# A helical minibinder at the loops of a blue copper domain

A histidine set among surface loops is the landmark of this site on a blue (type 1) copper domain-containing protein from Pleosporales. Around it lie small polar residues and a patch formed by proline and phenylalanine. The starting design, a 70-residue minibinder, presents two helices and their connecting loop to this surface, while a third helix stays clear of it. All structures and outcomes described here come from computational prediction and evaluation of the interface, not from measurement.

Target sequence: MLRSILPFFVTAALGAVHTVEVGESGLVFEPQTLTAVPGDIVVFELYPSHNVVQGNYGSPCQSNDNGFYSGPFSNTNNGAKRFVINVTSNDPVYYYCSVQKHCENGMVGGINVPTSGQTIDAYKQAAASVQQSQTPSQLRGGQLLDESQVAALGGNATSSSASAS

Starting binder: QKEQIKRLRKMLIRAFLQRVARIPGGAGTPEYYAAFQEAIKLELRIHYREQNGLTEEVYRELERRIDALA

Backbone model:
Amino acid sequence: MLRSILPFFVTAALGAVHTVEVGESGLVFEPQTLTAVPGDIVVFELYPSHNVVQGNYGSPCQSNDNGFYSGPFSNTNNGAKRFVINVTSNDPVYYYCSVQKHCENGMVGGINVPTSGQTIDAYKQAAASVQQSQTPSQLRGGQLLDESQVAALGGNATSSSASAS
Amino acid sequence: QKEQIKRLRKMLIRAFLQRVARIPGGAGTPEYYAAFQEAIKLELRIHYREQNGLTEEVYRELERRIDALA
Repeated sequence: MLRSILPFFVTAALGAVHTVEVGESGLVFEPQTLTAVPGDIVVFELYPSHNVVQGNYGSPCQSNDNGFYSGPFSNTNNGAKRFVINVTSNDPVYYYCSVQKHCENGMVGGINVPTSGQTIDAYKQAAASVQQSQTPSQLRGGQLLDESQVAALGGNATSSSASAS
Repeated sequence: QKEQIKRLRKMLIRAFLQRVARIPGGAGTPEYYAAFQEAIKLELRIHYREQNGLTEEVYRELERRIDALA
């Protein structure tokens, strides 16, 4: 029996790992935007009391039905676990924190967001008029991983993305 | 002042984590939820002060409130 065949994984040598601080310095994602390519990984480091939810440009603070959601901060073992996603396309991704009034106060971010047209500033401005943010019911589109598991992802290009745990 | 806001935020993160570490039963308990709600209120107050200015008196009040959360 074949023991295992690891999926082949294409990056600019090894998949880049991007880290986003979620709420460390207030109602912000830091960096607010980043550029990534398929095969890269984004690691969201969650702070009390924050989450990350994938949205849609056209409906700010509302979840994308096929998007990621980190779950509540309480599921992170007080921030010891990071929420990790794989970048699977070059398409823009918009996301927000759904904790009470955070998205409406401008807590939004993005991956591969354009610098004109549907910009992060336009998304943030549109978010200010939203009555209520949407929070999905369960973690999806990524995994909560501890520090050593994340470190293992950054050191070797032999791994492929797993579904959210 | 930017440094004072930064300090209050770090204090709040620390205070919340210290409080919840002492809560038997952890997340899902009424005590955890109460700490979580207080942390949300304080974070929004700090955000408002960042936008509208922070006096020495309000800074000391926020310090006392954050210390009480811990």

In the starting model, binder helix 1 runs from the target's S25 and G26 toward P48 and F73, and the connecting loop meets target S74. Helix 2 lies along target S49, V99 and L27 and forms a hydrogen bond to the histidine, H50. Every mutation is in the binder, and each variant is built on and compared with the running best, initially the starting design.

## Helix 1 at the S25–G26 loop, and helix 3

Should R9Y be made, predicted recognition of the target deteriorates sharply. Binder R9, on helix 1, lies against target S25 and G26 and donates a hydrogen bond to the S25 backbone. With tyrosine, the model finds no reliable placement for the binder. A rigid ring may be a poor substitute for a flexible hydrogen-bond donor, at least in this sequence background.

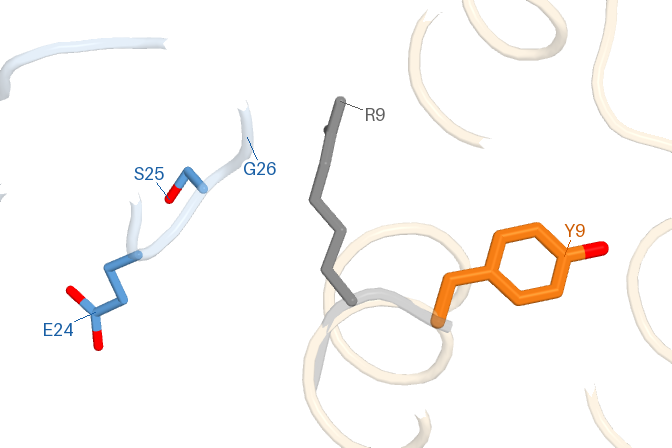
R9Y overlaid on the earlier pose near target E24, S25 and G26, with the old side chain gray, the new one orange and target residues blue. These views use one predicted model apiece and draw its polar contacts as dashes; a bond that most other predictions lack is treated as absent in the text.

Against the running best, D67E is predicted to make a far poorer binder. Binder D67 sits on helix 3 and has no persistent contact with the target, and glutamate keeps its charge while adding only a methylene group. The binding arrangement nevertheless becomes uncertain, a result the contacts do not explain.

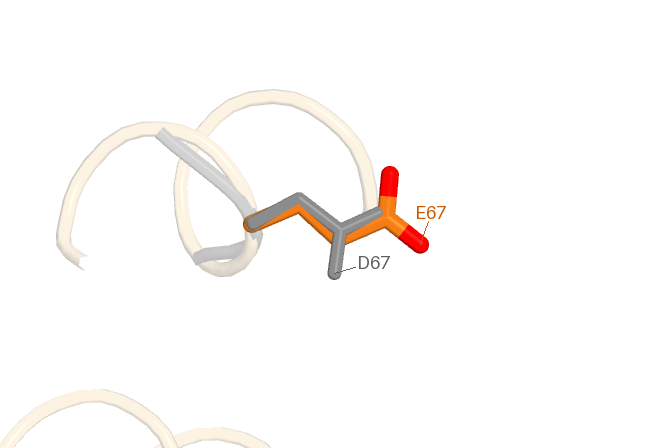
D67E overlaid on the earlier pose, with no target residue near enough to draw.

When R9A is put into the binder, predicted affinity falls steeply, and no dependable complex emerges. Alanine lacks both the donor group and the reach of arginine, so it probably leaves target S25 and G26 uncovered.

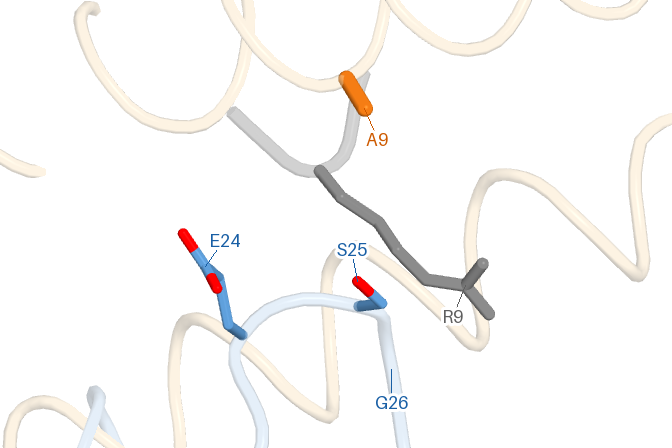
R9A overlaid on the earlier pose near target E24, S25 and G26.

The binder with R9Y + F36D + R65E is a much weaker predicted hit than the running best. Besides replacing R9, it puts a carboxylate on helix 2 where phenylalanine rested against target S49, and reverses a charge on helix 3, away from the target. The model cannot place it with confidence. R9Y already does this alone, so little is learned about the other two mutations.

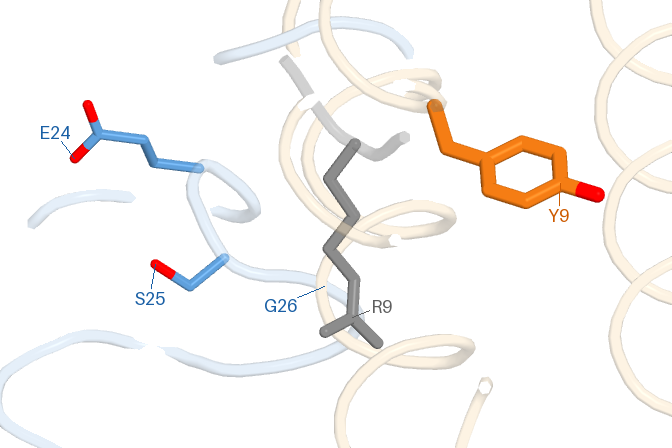
R9Y from R9Y + F36D + R65E, overlaid on the earlier pose near target E24, S25 and G26.

## Helix 2 at H50 and L27

For the E43R variant, the predicted strength of binding shrinks drastically. Binder E43 lies against target L27 and forms the hydrogen bond to H50, an interaction well suited to a carboxylate. Arginine is longer, positively charged and unable to accept such a bond, which may be why the variant has no well-defined binding mode.

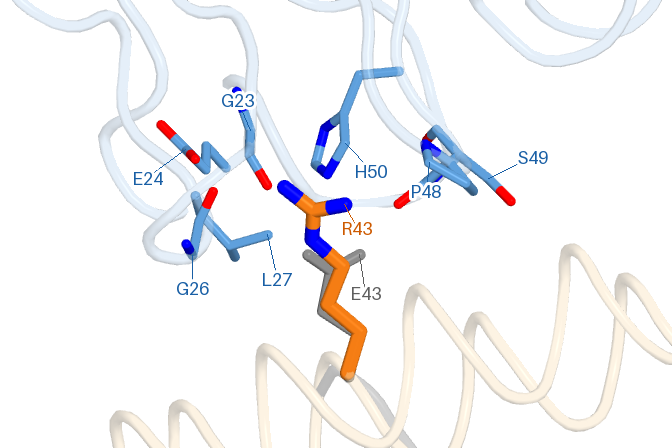
E43R overlaid on the earlier pose among target G23, E24, G26, L27, P48, S49 and H50.

L44M, within the binding region, strongly disfavors binding in the prediction. Binder L44 only grazes target L27, Q100, H102 and N105, yet with methionine the placement becomes unreliable. The compact, branched leucine may fit this edge better than a flexible chain, though such light contacts hardly account for so large a loss.

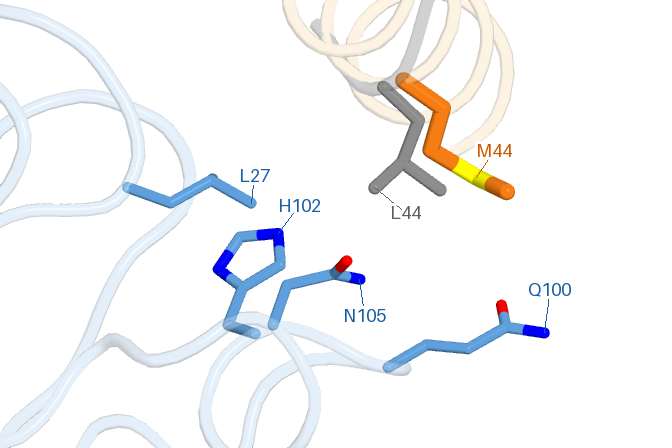
L44M overlaid on the earlier pose near target L27, Q100, H102 and N105.

Should R9K + Y32N + E43D be made, modelled recognition deteriorates greatly. The binder adopts a different pose, in which K9 leaves target S25 and G26 to lie against E24 and Y47, forming a salt bridge with E24. Binder N32 loses the contact that tyrosine made with target S74, and D43 holds neither L27 nor H50. Aspartate may be too short to stand in for glutamate, but the three effects cannot be separated. The new salt bridge evidently does not compensate.

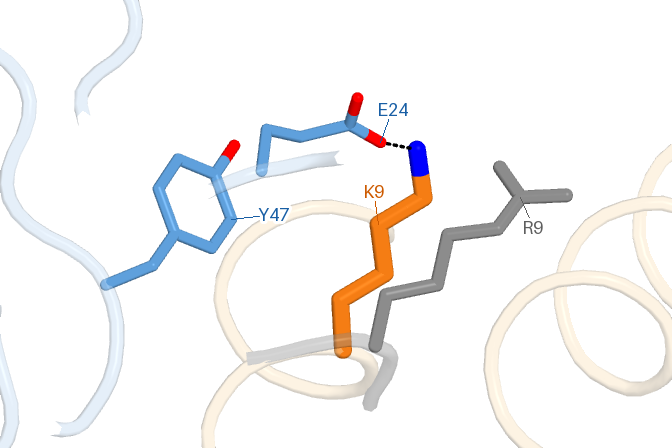
R9K from R9K + Y32N + E43D near target E24 and Y47, with the old binder laid onto the new pose.

## The P48–F73 patch, the S74 edge and the L27 flank

Against the running best, F16W is predicted to leave a much poorer binder. On helix 1, F16 rests against both P48 and F73 of the target, a natural setting for a nonpolar ring. Tryptophan keeps P48 and gains a hydrogen bond to S49, but loses F73. Elsewhere, binder E43 gains a hydrogen bond to target H102 and binder L44 meets K101, while binder I13 loses E24 and Y47. The larger ring seems to shift helix 1, giving up packing that the new bonds do not replace.

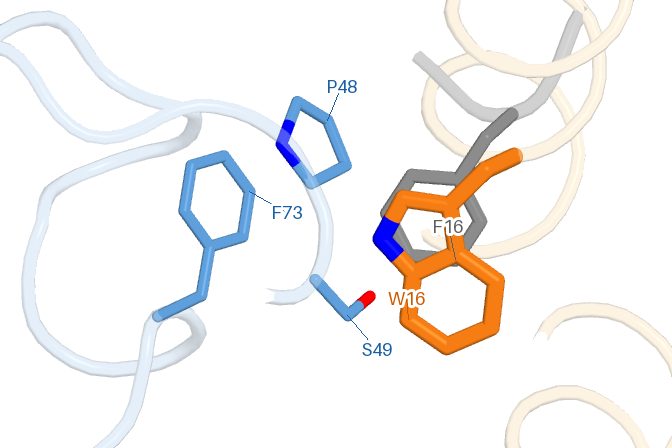
F16W with target P48, S49 and F73.

When H47T is introduced, computed affinity drops heavily. Binder H47, on helix 2, lies against target L27 and N105, whereas the threonine variant has no trustworthy placement. Threonine is probably too short to span these residues, and its β-branched side chain is less suited to a helix.

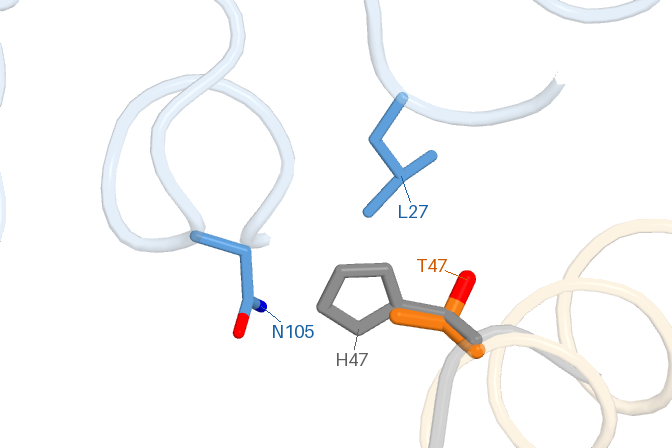
H47T overlaid on the earlier pose near target L27 and N105.

The binder with F16L + A27Y + E43M is a far weaker predicted hit than the running best. It moves to another part of the target: L16 has no lasting contact, and M43 meets L153 instead of L27 and H50. Binder Y27, in place of the alanine beside target S74, lies against G67, F68, I85, N86, T88 and G141 and forms hydrogen bonds to the backbones of N66 and N86. No single mutation can be blamed, but extensive contacts in a new pose need not mean a better design.

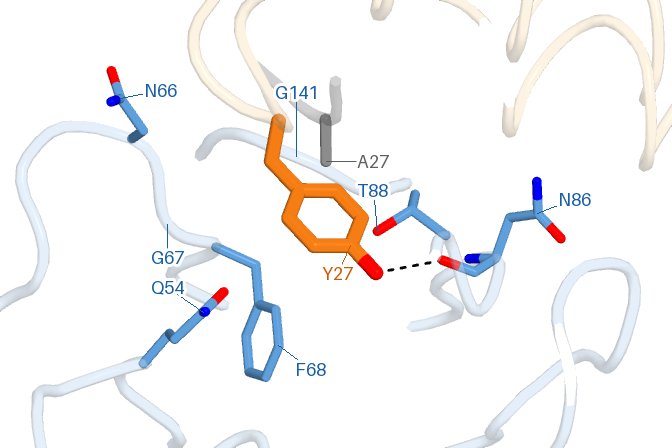
A27Y from F16L + A27Y + E43M near target Q54, N66, G67, F68, N86, T88 and G141, with the old binder laid onto the new pose.

For the A27V variant, predicted binding weakens severely, and the model no longer settles on a complex. Binder A27 sits in the loop between helices 1 and 2, against target S74. A branched side chain may crowd this contact or strain the loop.

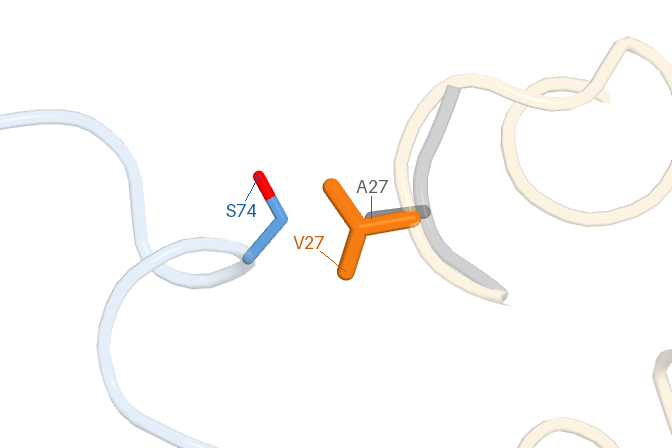
A27V overlaid on the earlier pose beside target S74.

E43L, within the binding region, is computed to disfavor binding strongly, leaving the binder's position uncertain. Leucine could in principle still touch target L27, but it offers H50 no hydrogen bond. Together with the arginine, aspartate and methionine variants, this suggests that position 43 needs both the chemistry and the length of glutamate.

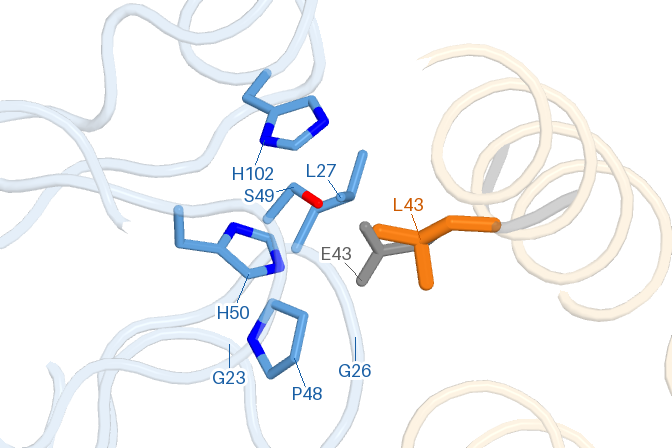
E43L overlaid on the earlier pose among target G23, G26, L27, P48, S49, H50 and H102.

## The S25–G26 loop, S49 and positions away from the target

Should R9Y + R49Y + D67E be made, predicted recognition improves. Binder Y9 stays against target S25 and G26 without the backbone hydrogen bond, and binder E43 gains a hydrogen bond to target H102. Neither Y49, on helix 2, nor E67 makes lasting contact with the target. R9Y and D67E were each very unfavorable alone, so their effects depend on context. R49Y may help through the binder's own structure, but it is never tested alone and the contacts do not settle the matter. All three mutations are carried forward in the new running best.

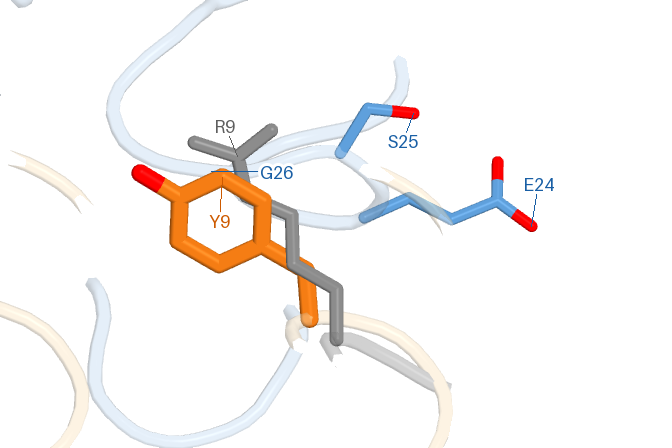
R9Y from R9Y + R49Y + D67E with target E24, S25 and G26.

Against this running best, Y9L + F16R + F36Y is predicted to give a far poorer binder, with no convincing placement. It removes the ring beside target S25 and G26, puts a charge where phenylalanine met P48 and F73, and adds a hydroxyl near S49. Arginine at the nonpolar patch is a plausible cause, though the mutations are not separated. None is retained.

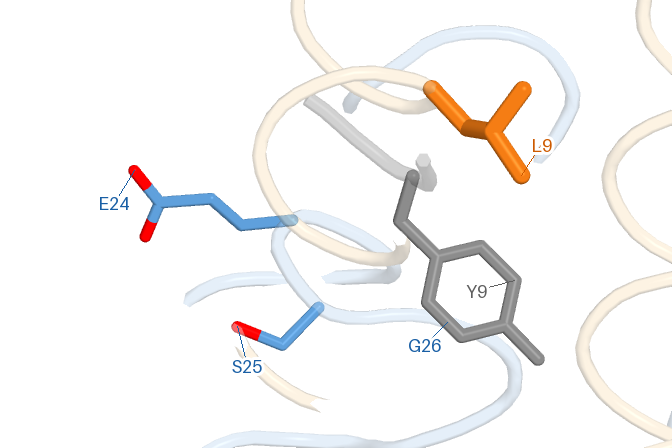
Y9L from Y9L + F16R + F36Y, overlaid on the earlier pose near target E24, S25 and G26.

When R65E is put into the binder, predicted affinity rises. Neither residue at this helix 3 position has a steady hold on the target, so the contacts offer no explanation. The reversal may act indirectly, by moderating the binder's positive charge. R65E joins the running best.

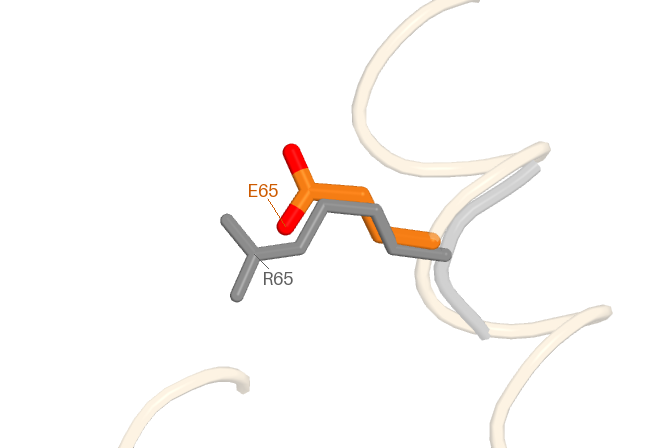
R65E, with no target residue near enough to draw.

The binder with F36D is a stronger predicted hit than the running best. Where phenylalanine merely rested against target S49, aspartate forms a hydrogen bond with it, although binder E43 loses its bond to target H102. A small, polar serine plausibly suits a short acceptor better than a bulky ring. F36D is retained.

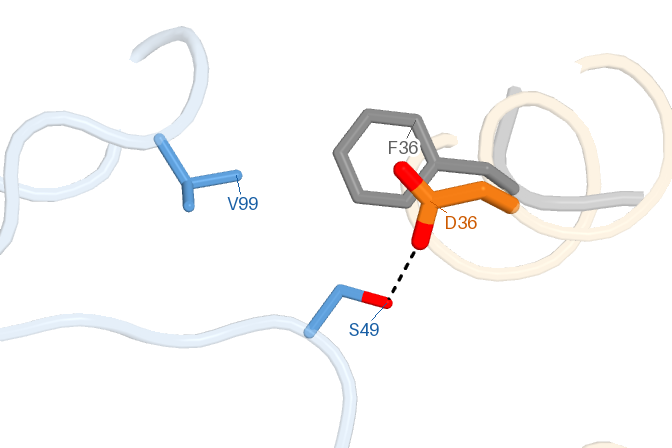
F36D with target S49 and V99.

## What the target wants from a binder

The best design overall carries R9Y + F36D + R49Y + R65E + D67E. It is predicted to bind far better than the starting design, and its interface is modelled with confidence. It contains all of R9Y + F36D + R65E, a set that fares very poorly without the other two mutations.

Final binder: QKEQIKRLYKMLIRAFLQRVARIPGGAGTPEYYAADQEAIKLELRIHYYEQNGLTEEVYRELEREIEALA

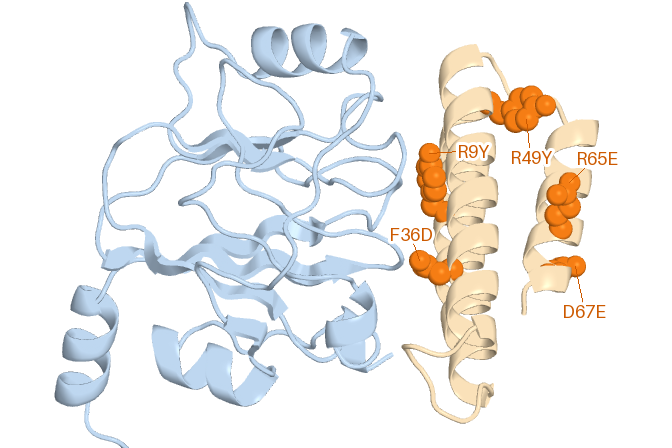
The final complex, with the target pale blue, the binder pale orange and side chains that differ from the start shown as orange spheres.

On binder helix 1, the predictions favor phenylalanine at position 16 against target P48 and F73, supported by the nonpolar I13 and L17, which are never varied. Position 9 appears to need enough bulk to cover target S25 and G26, with tyrosine serving only in a suitable background. At target S74, the favored design keeps a small alanine at binder position 27, along with Y32.

On helix 2, the predictions favor glutamate at position 43 for target H50 and aspartate at position 36 for target S49. Around these polar contacts, binder I40 meets target S49 and V99, L44 meets K101, and H47 spans L27 and N105.

The models argue against replacing E43, enlarging F16 or A27, shortening H47, putting methionine at position 44, or trimming position 9 to alanine. They give no reason to chase new hydrogen bonds or salt bridges at the cost of the established packing. Away from the target, they favor Y49, E65 and E67 in combination, so even positions without contacts are best judged within the whole sequence.